The binder covers a surface of the TnsA endonuclease N-terminal domain-containing protein from Methylobacteriaceae that spans helices, strands and loops, mixing acidic side chains with hydrophobic patches. It is a helical minibinder of 87 residues. Every structure and binding outcome described here is computed, not measured.

The target sequence is MPRRGHQVGRRKPTRTVVPFAGRDGYRMEVPVYRVGGQVVDCESLLEGDFVTIVDAYDRDLVEILEQPLALRIWFAGRFRKWTPDFMLRLGARKPELVEVKTLEALYPEDEAEAAKVEGWWEAVGEAAMRQGFAFSLQTEDEIRIQPLLWNAKLLSRYADDLYPEGLVRRGREALLALPLETSVADLQGLTGGDVDAFALALRLDWLGHVEIDRTAKFCRSSLMRVL

The starting binder sequence is MSEKQERRRLVKRLLRSVRRAFTFLVLSSRLSSSSLFSIMLSFQRSLFEKNGATKEEKKEVMKIFRLHYYGNQNSDVVDRLYDAITS

This is the structural model for those sequences.
């Protein structure tokens, strides 16, 4: 668990929640640092959590757009319009259309409605593929897996360019003296008492110089690999 | 609650377990496609056996699971899992 008193790199979260204006729902604005701090509008907290997961873990993210286009979907005897929540592009891969749905919306109790919802998303996925897109459906079960979400939010605090470059350089030099399988505690031992090595490890993970063990909640004793 | 409704709830519960495990492994472990496949196959076989899933229920779970991964970077692994579970 990170100490509240990080002296270097201490930051408040930069996500904001914007009151609804003329729409049914709820908006938040999430900066996406992998694409230069571009602000992405999210229509729910779950969408915001999704964007946070993507920014934290998909180091090869090169593009994200909210509500990028409408597709025509042949379903139940007619064409219907569908606008995905996001489009993502990772590296040189084809763009991926993403729908964020609550489990409640995806799995209605009524059997006939459930069958219709399933058929709809099958039709959407097929239409997306035919038009050259990948497709994924994201729910609480994908987005709110702990400790992954907790860790992602912690990484996001070290995502911008405000962390001192001199400390990054010191950290990278320290990594040269460490085994490839190492720990935050080992990094602390080499960087001295004037540096919070947990904060430094988070920044180094964000930059792709280490990978802290994501299977456990990040803390001062976390294991990590030098990349 | 009818037996049909109870089996439908089982399918939903199994699907949620499969999606959660897959997403956890993808995001946490940086596995090769080969390792991801092997670990997930073992997990899914155990999951289905422990819950007494019928052949039809396994097919339904895997059909819906594939809907989440149309053509993305993990879709090849998901397709292999589908084939291995439903064959």
């Amino acid at each position: 668990m990170p100490r509240r008193g990080h002296q270097v790199g201490r930051r408040k979260p930069t996500r904001t929640v914007v009151p609804f204006a003329g729409r049914d729902g709820y908006r938040m604005e999430v900066p996406v640092y992998r694409v230069g701090g571009q602000v992405v509008d999210c229509e729910s907290l779950l969408e915001g959590d999704f964007v946070t997961i993507v920014d934290a873990y998909d180091r090869d993210l090169v593009e994200i757009l909210e509500q990028p286009l409408a597709l025509r979907i042949w379903f139940a005897g007619r064409f219907r319009k569908w606008t995905p929540d996001f489009m993502l592009r990772l590296g040189a891969r084809k763009p991926e259309l993403v729908e964020v749905k609550t489990l409640e919306a995806l799995y209605p109790e009524d059997e006939a409605e459930a069958a219709k919802v399933e058929g709809w998303w099958e039709a959407v996925g097929e239409a997306a593929m035919r038009q050259g897109f990948a497709f994924s459906l994201q729910t609480e079960d994908e987005i709110r897996i702990q400790p992954l979400l907790w860790n992602a939010k912690l990484l996001s605090r070290y995502a911008d360019d405000l962390y001192p470059e001199g400390l990054v350089r010191r950290g990278r030099e320290a990594l040269l003296a460490l085994p490839l399988e190492t720990s935050v505690a080992d990094l602390q031992g080499l960087t001295g008492g004037d540096v919070d090595a947990f904060a430094l490890a988070l920044r180094l993970d964000w930059l792709g110089h280490v990978e802290i063990d994501r299977t456990a909640k990040f803390c001062r004793s976390s294991l990590m690999r030098v990349l | 609650m009818s037996e049909k409704q109870e089996r439908r709830r089982l399918v939903k519960r199994l699907l949620r377990s499969v999606r959660r495990a897959f997403t956890f492994l993808v995001l946490s472990s940086r596995l090769s496609s080969s390792s991801l496949f092997s670990i997930m196959l073992s997990f899914q076989r155990s999951l289905f056996e422990k819950n007494g899933a019928t052949k039809e229920e396994k097919k339904e779970v895997m059909k819906i699971f594939r809907l989440h991964y149309y053509g993305n970077q993990n879709s090849d692994v998901v397709d292999r899992l589908y084939d291995a579970i439903t064959s």

Each candidate is made from the best design so far and compared with it. Changes are always in the binder.

How does phenylalanine 24 to histidine rate as a change to binding? Very harmful, by prediction. Phe24, in the binder's first helix, rests against the target's Ile145, Leu148 and Thr215. Histidine keeps the latter two but loses Ile145. Its smaller, more polar ring probably suits this largely hydrophobic patch poorly. The starting design stays.

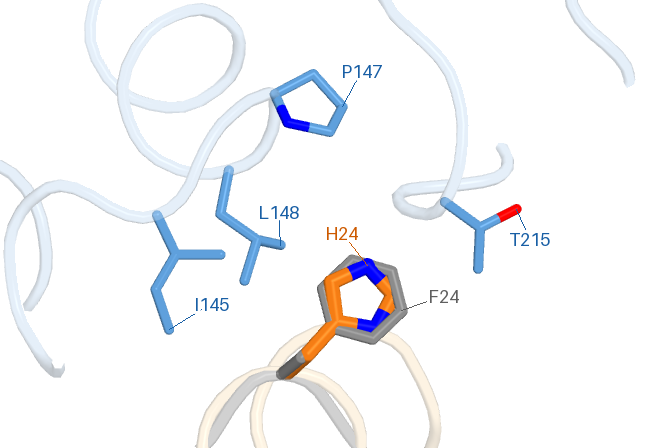
Phenylalanine 24 to histidine beside target Ile145, Leu148 and Thr215, with the old side chain gray, the new one orange and target residues blue. In every panel, a dashed line is a polar contact in that particular model; the discussion ignores those that don't recur across predictions.

How would you describe the impact of glutamine 73 to methionine on binding? Negative, the prediction says. Both side chains lie against the target's Arg93 from a binder loop, so the contacts do not explain the loss. Possibly a polar amide is a better neighbor for arginine.

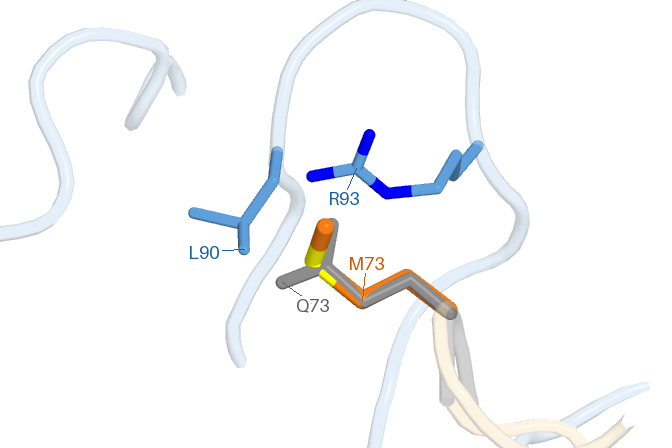
Glutamine 73 to methionine, with target Leu90 and Arg93.

Might tyrosine 70 to phenylalanine be expected to make binding poorer? No, it should be similar. The binder's loop residue Tyr70 touches the target's Gly125, Glu126, Met129 and Phe135, and forms a backbone-to-backbone hydrogen bond with Phe135. Phenylalanine keeps everything except the Glu126 contact, so the hydroxyl seems dispensable. With no gain, the change is not kept.

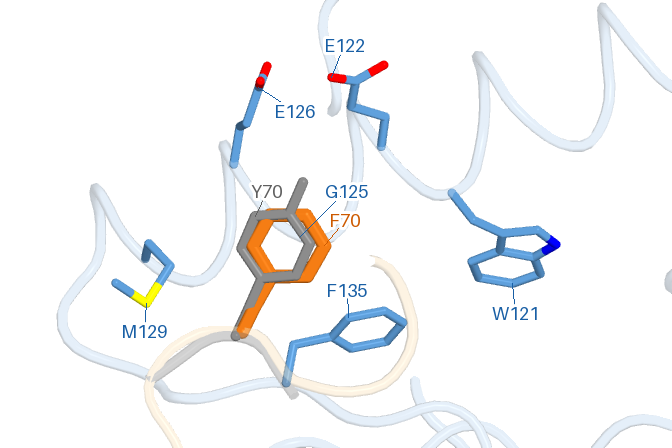
Tyrosine 70 to phenylalanine, with target Gly125, Glu126, Met129 and Phe135.

Is a candidate with leucine 15 to isoleucine and phenylalanine 24 to isoleucine a stronger binder? No, it is predicted to be weaker. In the first helix, Leu15 sits against the target's Tyr107, which Ile15 only grazes. Ile24 holds on to target Ile145 but no longer reaches Leu148 or Thr215. Both changes thin the packing, and either could be responsible.

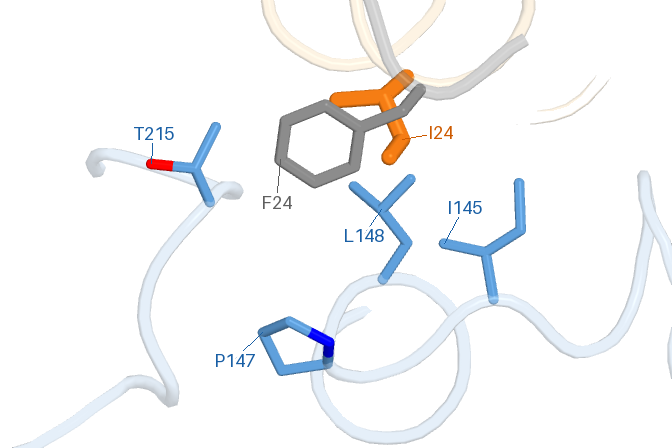
Phenylalanine 24 to isoleucine, with target Ile145, Leu148 and Thr215.

Could arginine 20 to leucine with leucine 27 to phenylalanine give a tighter hold on the target? No, the modelled hold is much looser. Position 20, in the first helix, trades a salt bridge with the target's Asp141 for contact with Ile145. Phe27 meets target Tyr57 and Leu148 just as leucine does, but the binder's nearby Arg30 loses its salt bridge to target Glu211. The bulkier ring may displace this end of the helix, though the two changes cannot be separated.

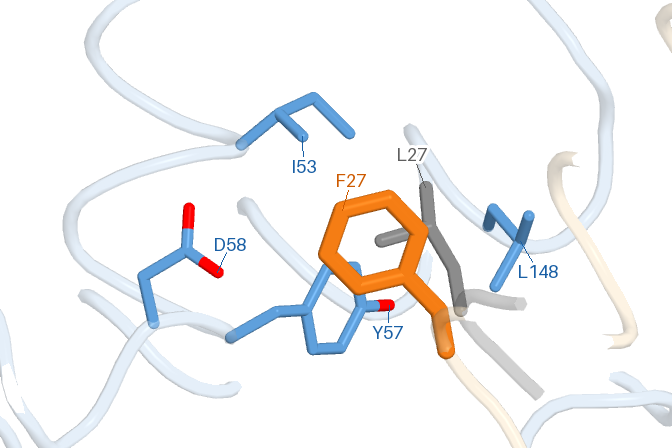
Leucine 27 to phenylalanine, with target Ile53, Tyr57 and Leu148.

How do tyrosine 70 to leucine and asparagine 72 to aspartate rate together? Neutral for binding, as computed. Leu70 gives up packing against the target's Glu126 and Phe135 but keeps Gly125, Met129 and the backbone bond. Its loop neighbor at 72 only brushes the target, near Glu96, Ala134 and Ser136 before and Lys94 after. A ring at 70 appears unnecessary here. Neither change is kept.

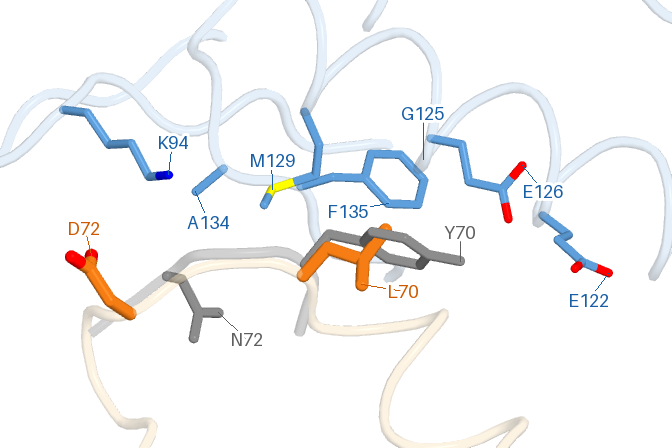
Tyrosine 70 to leucine and asparagine 72 to aspartate, with target Lys94, Gly125, Met129 and Phe135.

What is the impact of lysine 4 to tyrosine with threonine 23 to alanine? Negative for predicted binding. Near the start of the first helix, a salt bridge to the target's Glu111 becomes a hydrogen bond and packing. Farther along, Ala23 still touches target Glu142 but falls short of Ile145, which threonine reaches. The lost charge pair, the lost packing or both may be the cost.

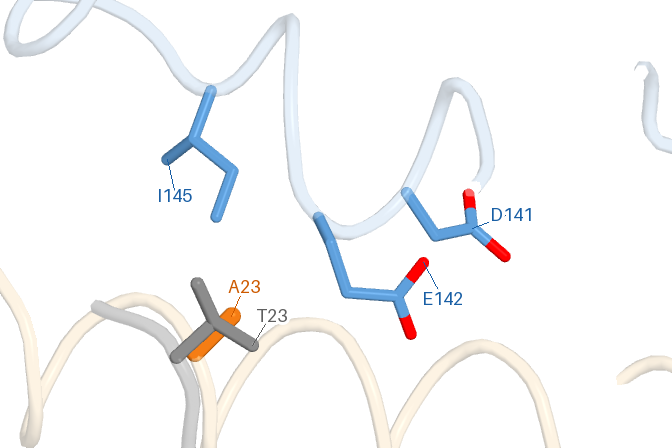
Threonine 23 to alanine, with target Glu142 and Ile145.

Might lysine 12 to asparagine make the binder hold the target more poorly? No, similar binding is expected. Lys12, in the first helix, leans on the target's Tyr107, while the shorter asparagine makes no lasting contact. That touch seems to contribute little in the starting design, which remains the best design so far.

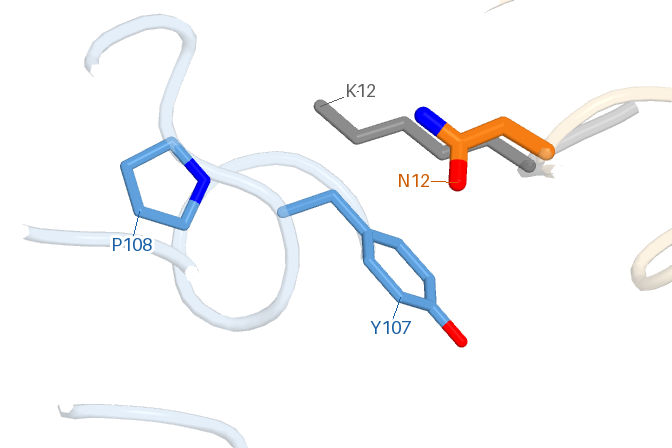
Lysine 12 to asparagine, with target Tyr107 and Pro108.

Does phenylalanine 24 to threonine make a stronger binder? No, a weaker one by prediction. Threonine retains the target's Leu148 but loses Ile145 and Thr215. Like histidine and isoleucine, it covers only part of the patch that phenylalanine spans, suggesting that this position needs both size and hydrophobicity.

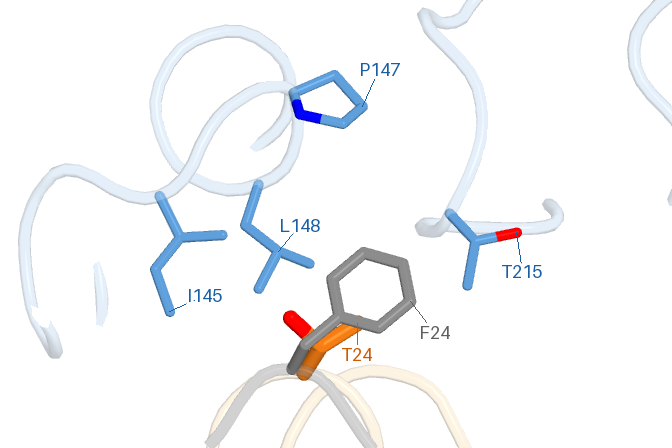
Phenylalanine 24 to threonine, with target Ile145, Leu148 and Thr215.

Could tyrosine 70 to threonine with alanine 84 to serine tighten the hold? No, it is expected to loosen. Thr70 loses the target's Glu126 but keeps Gly125, Met129, Phe135 and the backbone bond, much as phenylalanine does. Position 84, in the fourth helix, has no stable target contact either way. These contacts leave the decline unexplained, and neither change can be singled out.

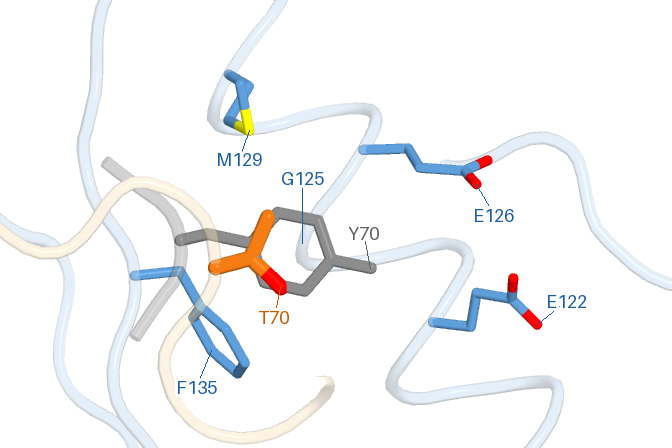
Tyrosine 70 to threonine, with target Gly125, Glu126, Met129 and Phe135.

How do glutamate 6 to lysine and tyrosine 70 to lysine rate as a pair? Beneficial to binding, by prediction. Lys70 preserves the backbone bond and the packing against the target's Gly125, Met129 and Phe135, and forms a salt bridge with Glu126. Position 6, in the first helix, stays off the target, but its charge reversal may suit the acidic surface. The credit cannot be divided, and both changes carry forward in the new best design so far.

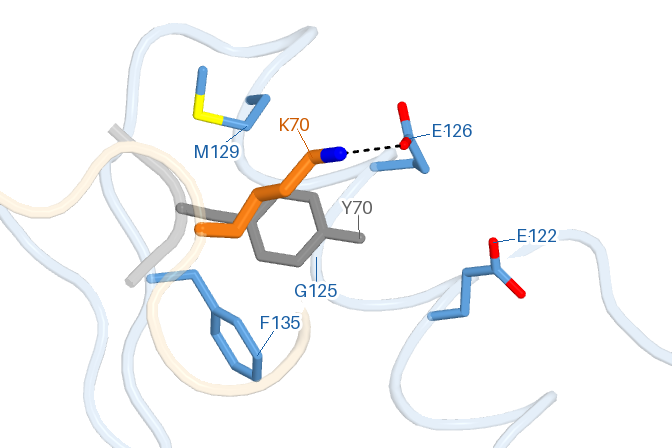
Tyrosine 70 to lysine, with target Gly125, Glu126, Met129 and Phe135.

How would you describe the impact of arginine 19 to serine? Strongly negative for modelled binding. From the first helix, Arg19 hydrogen bonds to the target's Thr139 and the backbone of Leu137, lies against Asp141 and Glu142, and forms a salt bridge with Glu142. Serine keeps only a hydrogen bond and packing with Glu142. It probably lacks the reach and charge to tie these residues together.

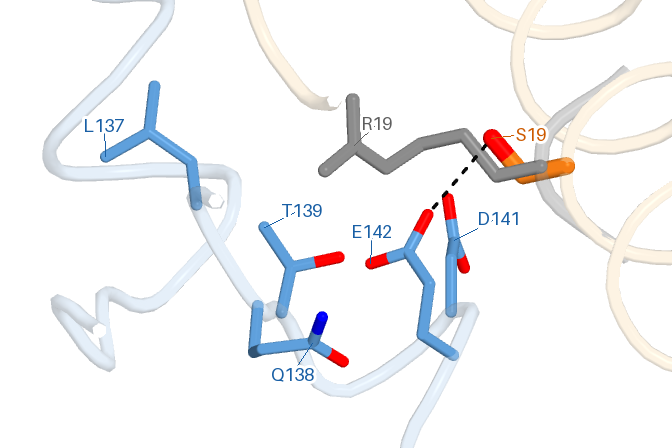
Arginine 19 to serine, with target Leu137, Thr139, Asp141 and Glu142.

Might glutamate 60 to glutamine lead to poorer binding? Yes, much poorer binding is expected. In the best design so far, Glu60 of the third helix hydrogen bonds to the target's Tyr107. Glutamine makes no steady contact, and the binder's Arg8 also stops packing against Tyr107. The carboxylate, a stronger hydrogen bond acceptor than an amide, may help position that tyrosine.

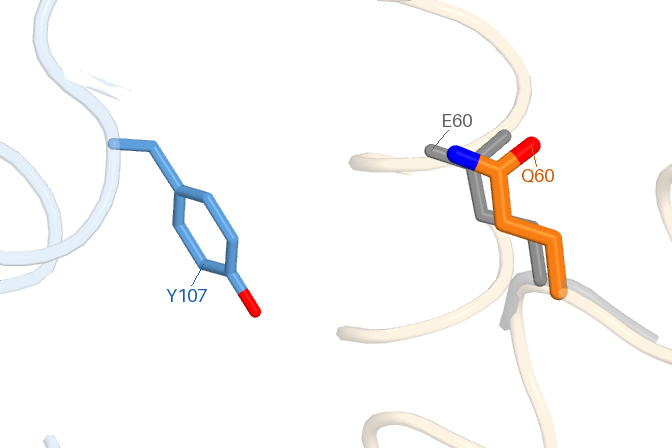
Glutamate 60 to glutamine, with target Tyr107.

Is the candidate with lysine 58 to methionine a stronger binder? Yes, it is predicted to be stronger. Neither side chain at this third-helix position has a lasting target contact. Elsewhere, binder Leu27 gains contact with target Leu148 and binder Ser28 with target Arg214, while some other contacts fade. The effect is presumably indirect, perhaps through the packing of the binder's own helices. Met58 joins Lys6 and Lys70 in the best design so far.

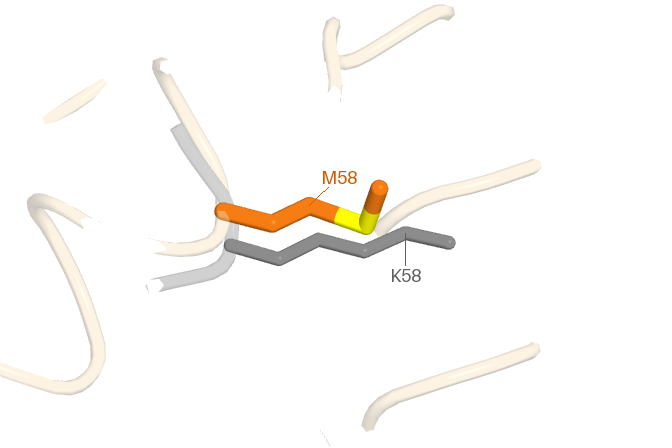
Lysine 58 to methionine, with no target residue close enough to be drawn.

Could arginine 20 to alanine give a tighter hold? No, the computed hold stays similar, and arginine is retained. Alanine gives up the salt bridge to the target's Asp141 and only skims Asp141 and Ile145. The bridge seems expendable, perhaps because the binder's Arg16 also pairs with Asp141. Its loss alone is therefore unlikely to explain the earlier result with Leu20 and Phe27.

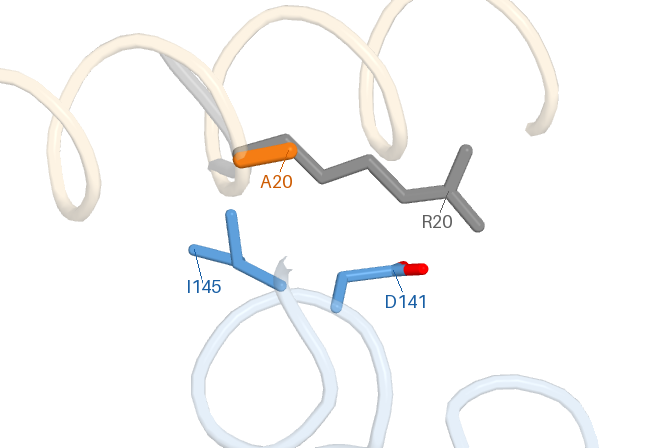
Arginine 20 to alanine, with target Asp141 and Ile145.

How does valine 11 to methionine rate? Harmful to predicted binding. Val11, in the first helix, nestles against the target's Tyr107, whereas methionine finds no stable contact. The binder's Arg8 also loses its packing on Tyr107, and Lys12 loses target Leu103 and Glu104. A compact side chain probably fits this cluster better than a long, flexible one.

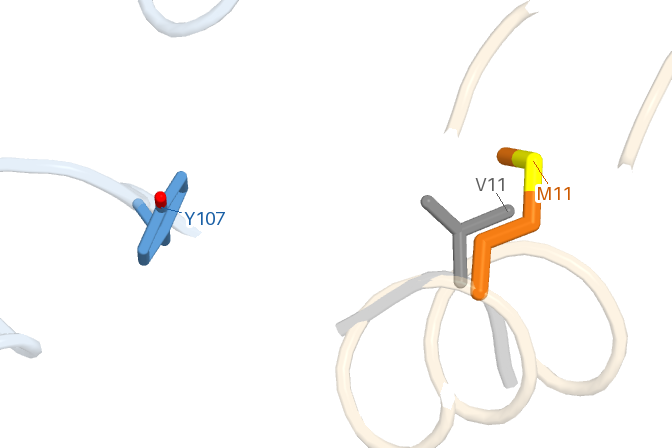
Valine 11 to methionine, with target Tyr107.

What is the impact of arginine 8 to lysine? Negative, according to the binding prediction. From the first helix, Arg8 lies against the target's Tyr107 and Glu111 and hydrogen bonds to Tyr107 and the backbone of Pro108 and Glu109. Lysine replaces all this with a salt bridge to Glu111. The charge is unchanged, so arginine's flat, branched hydrogen-bonding group is probably what matters.

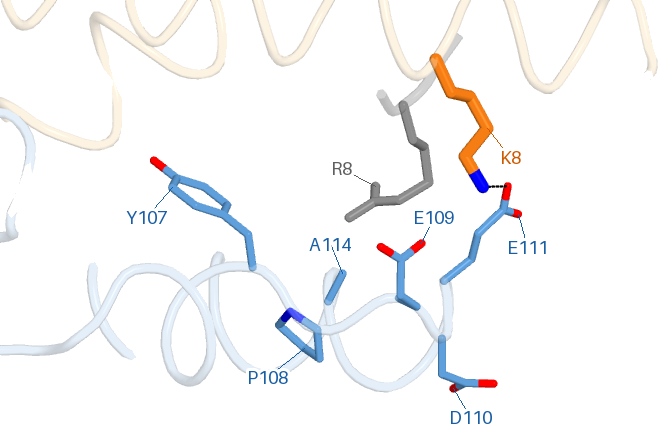
Arginine 8 to lysine, with target Tyr107, Pro108, Glu109 and Glu111.

The best design overall carries glutamate 6 to lysine, lysine 58 to methionine and tyrosine 70 to lysine. It is predicted to bind far better than the start, and its interface is modelled with confidence.

Its sequence is MSEKQKRRRLVKRLLRSVRRAFTFLVLSSRLSSSSLFSIMLSFQRSLFEKNGATKEEMKEVMKIFRLHYKGNQNSDVVDRLYDAITS

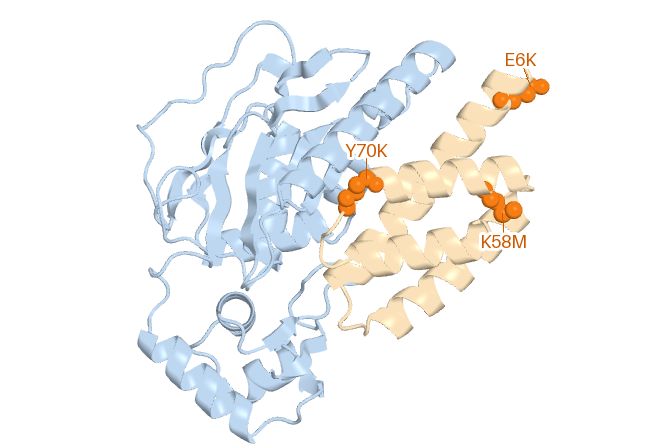
The whole final complex, with the target pale blue, the binder pale orange and the side chains that differ from the start as orange spheres.

For this target, the predictions favor a binder whose first helix carries much of the interface: arginine at 8 for the target loop around Tyr107, compact valine at 11 against that tyrosine, arginine at 19 reaching Leu137 and Glu142, and phenylalanine at 24 across Ile145, Leu148 and Thr215. From the third helix, they favor glutamate at 60 to hydrogen bond with Tyr107.

In the binder's loop, glutamine is preferred to methionine at 73. Position 70 keeps its backbone bond to target Phe135 with every side chain tried. Lysine there is favored together with lysine at 6, although its salt bridge to target Glu126 does not persist in the final model. Methionine at 58 is favored without touching the target. Position 20 tolerates alanine, and 12 tolerates asparagine in the starting design.

The predictions argue against shortening Arg19, neutralizing Glu60, lengthening Val11, swapping Arg8 for lysine, or putting a smaller, more polar residue at 24. Keeping Lys4, Leu15, Thr23 and Leu27 is the cautious choice, since their replacements fare worse but appear only in paired changes.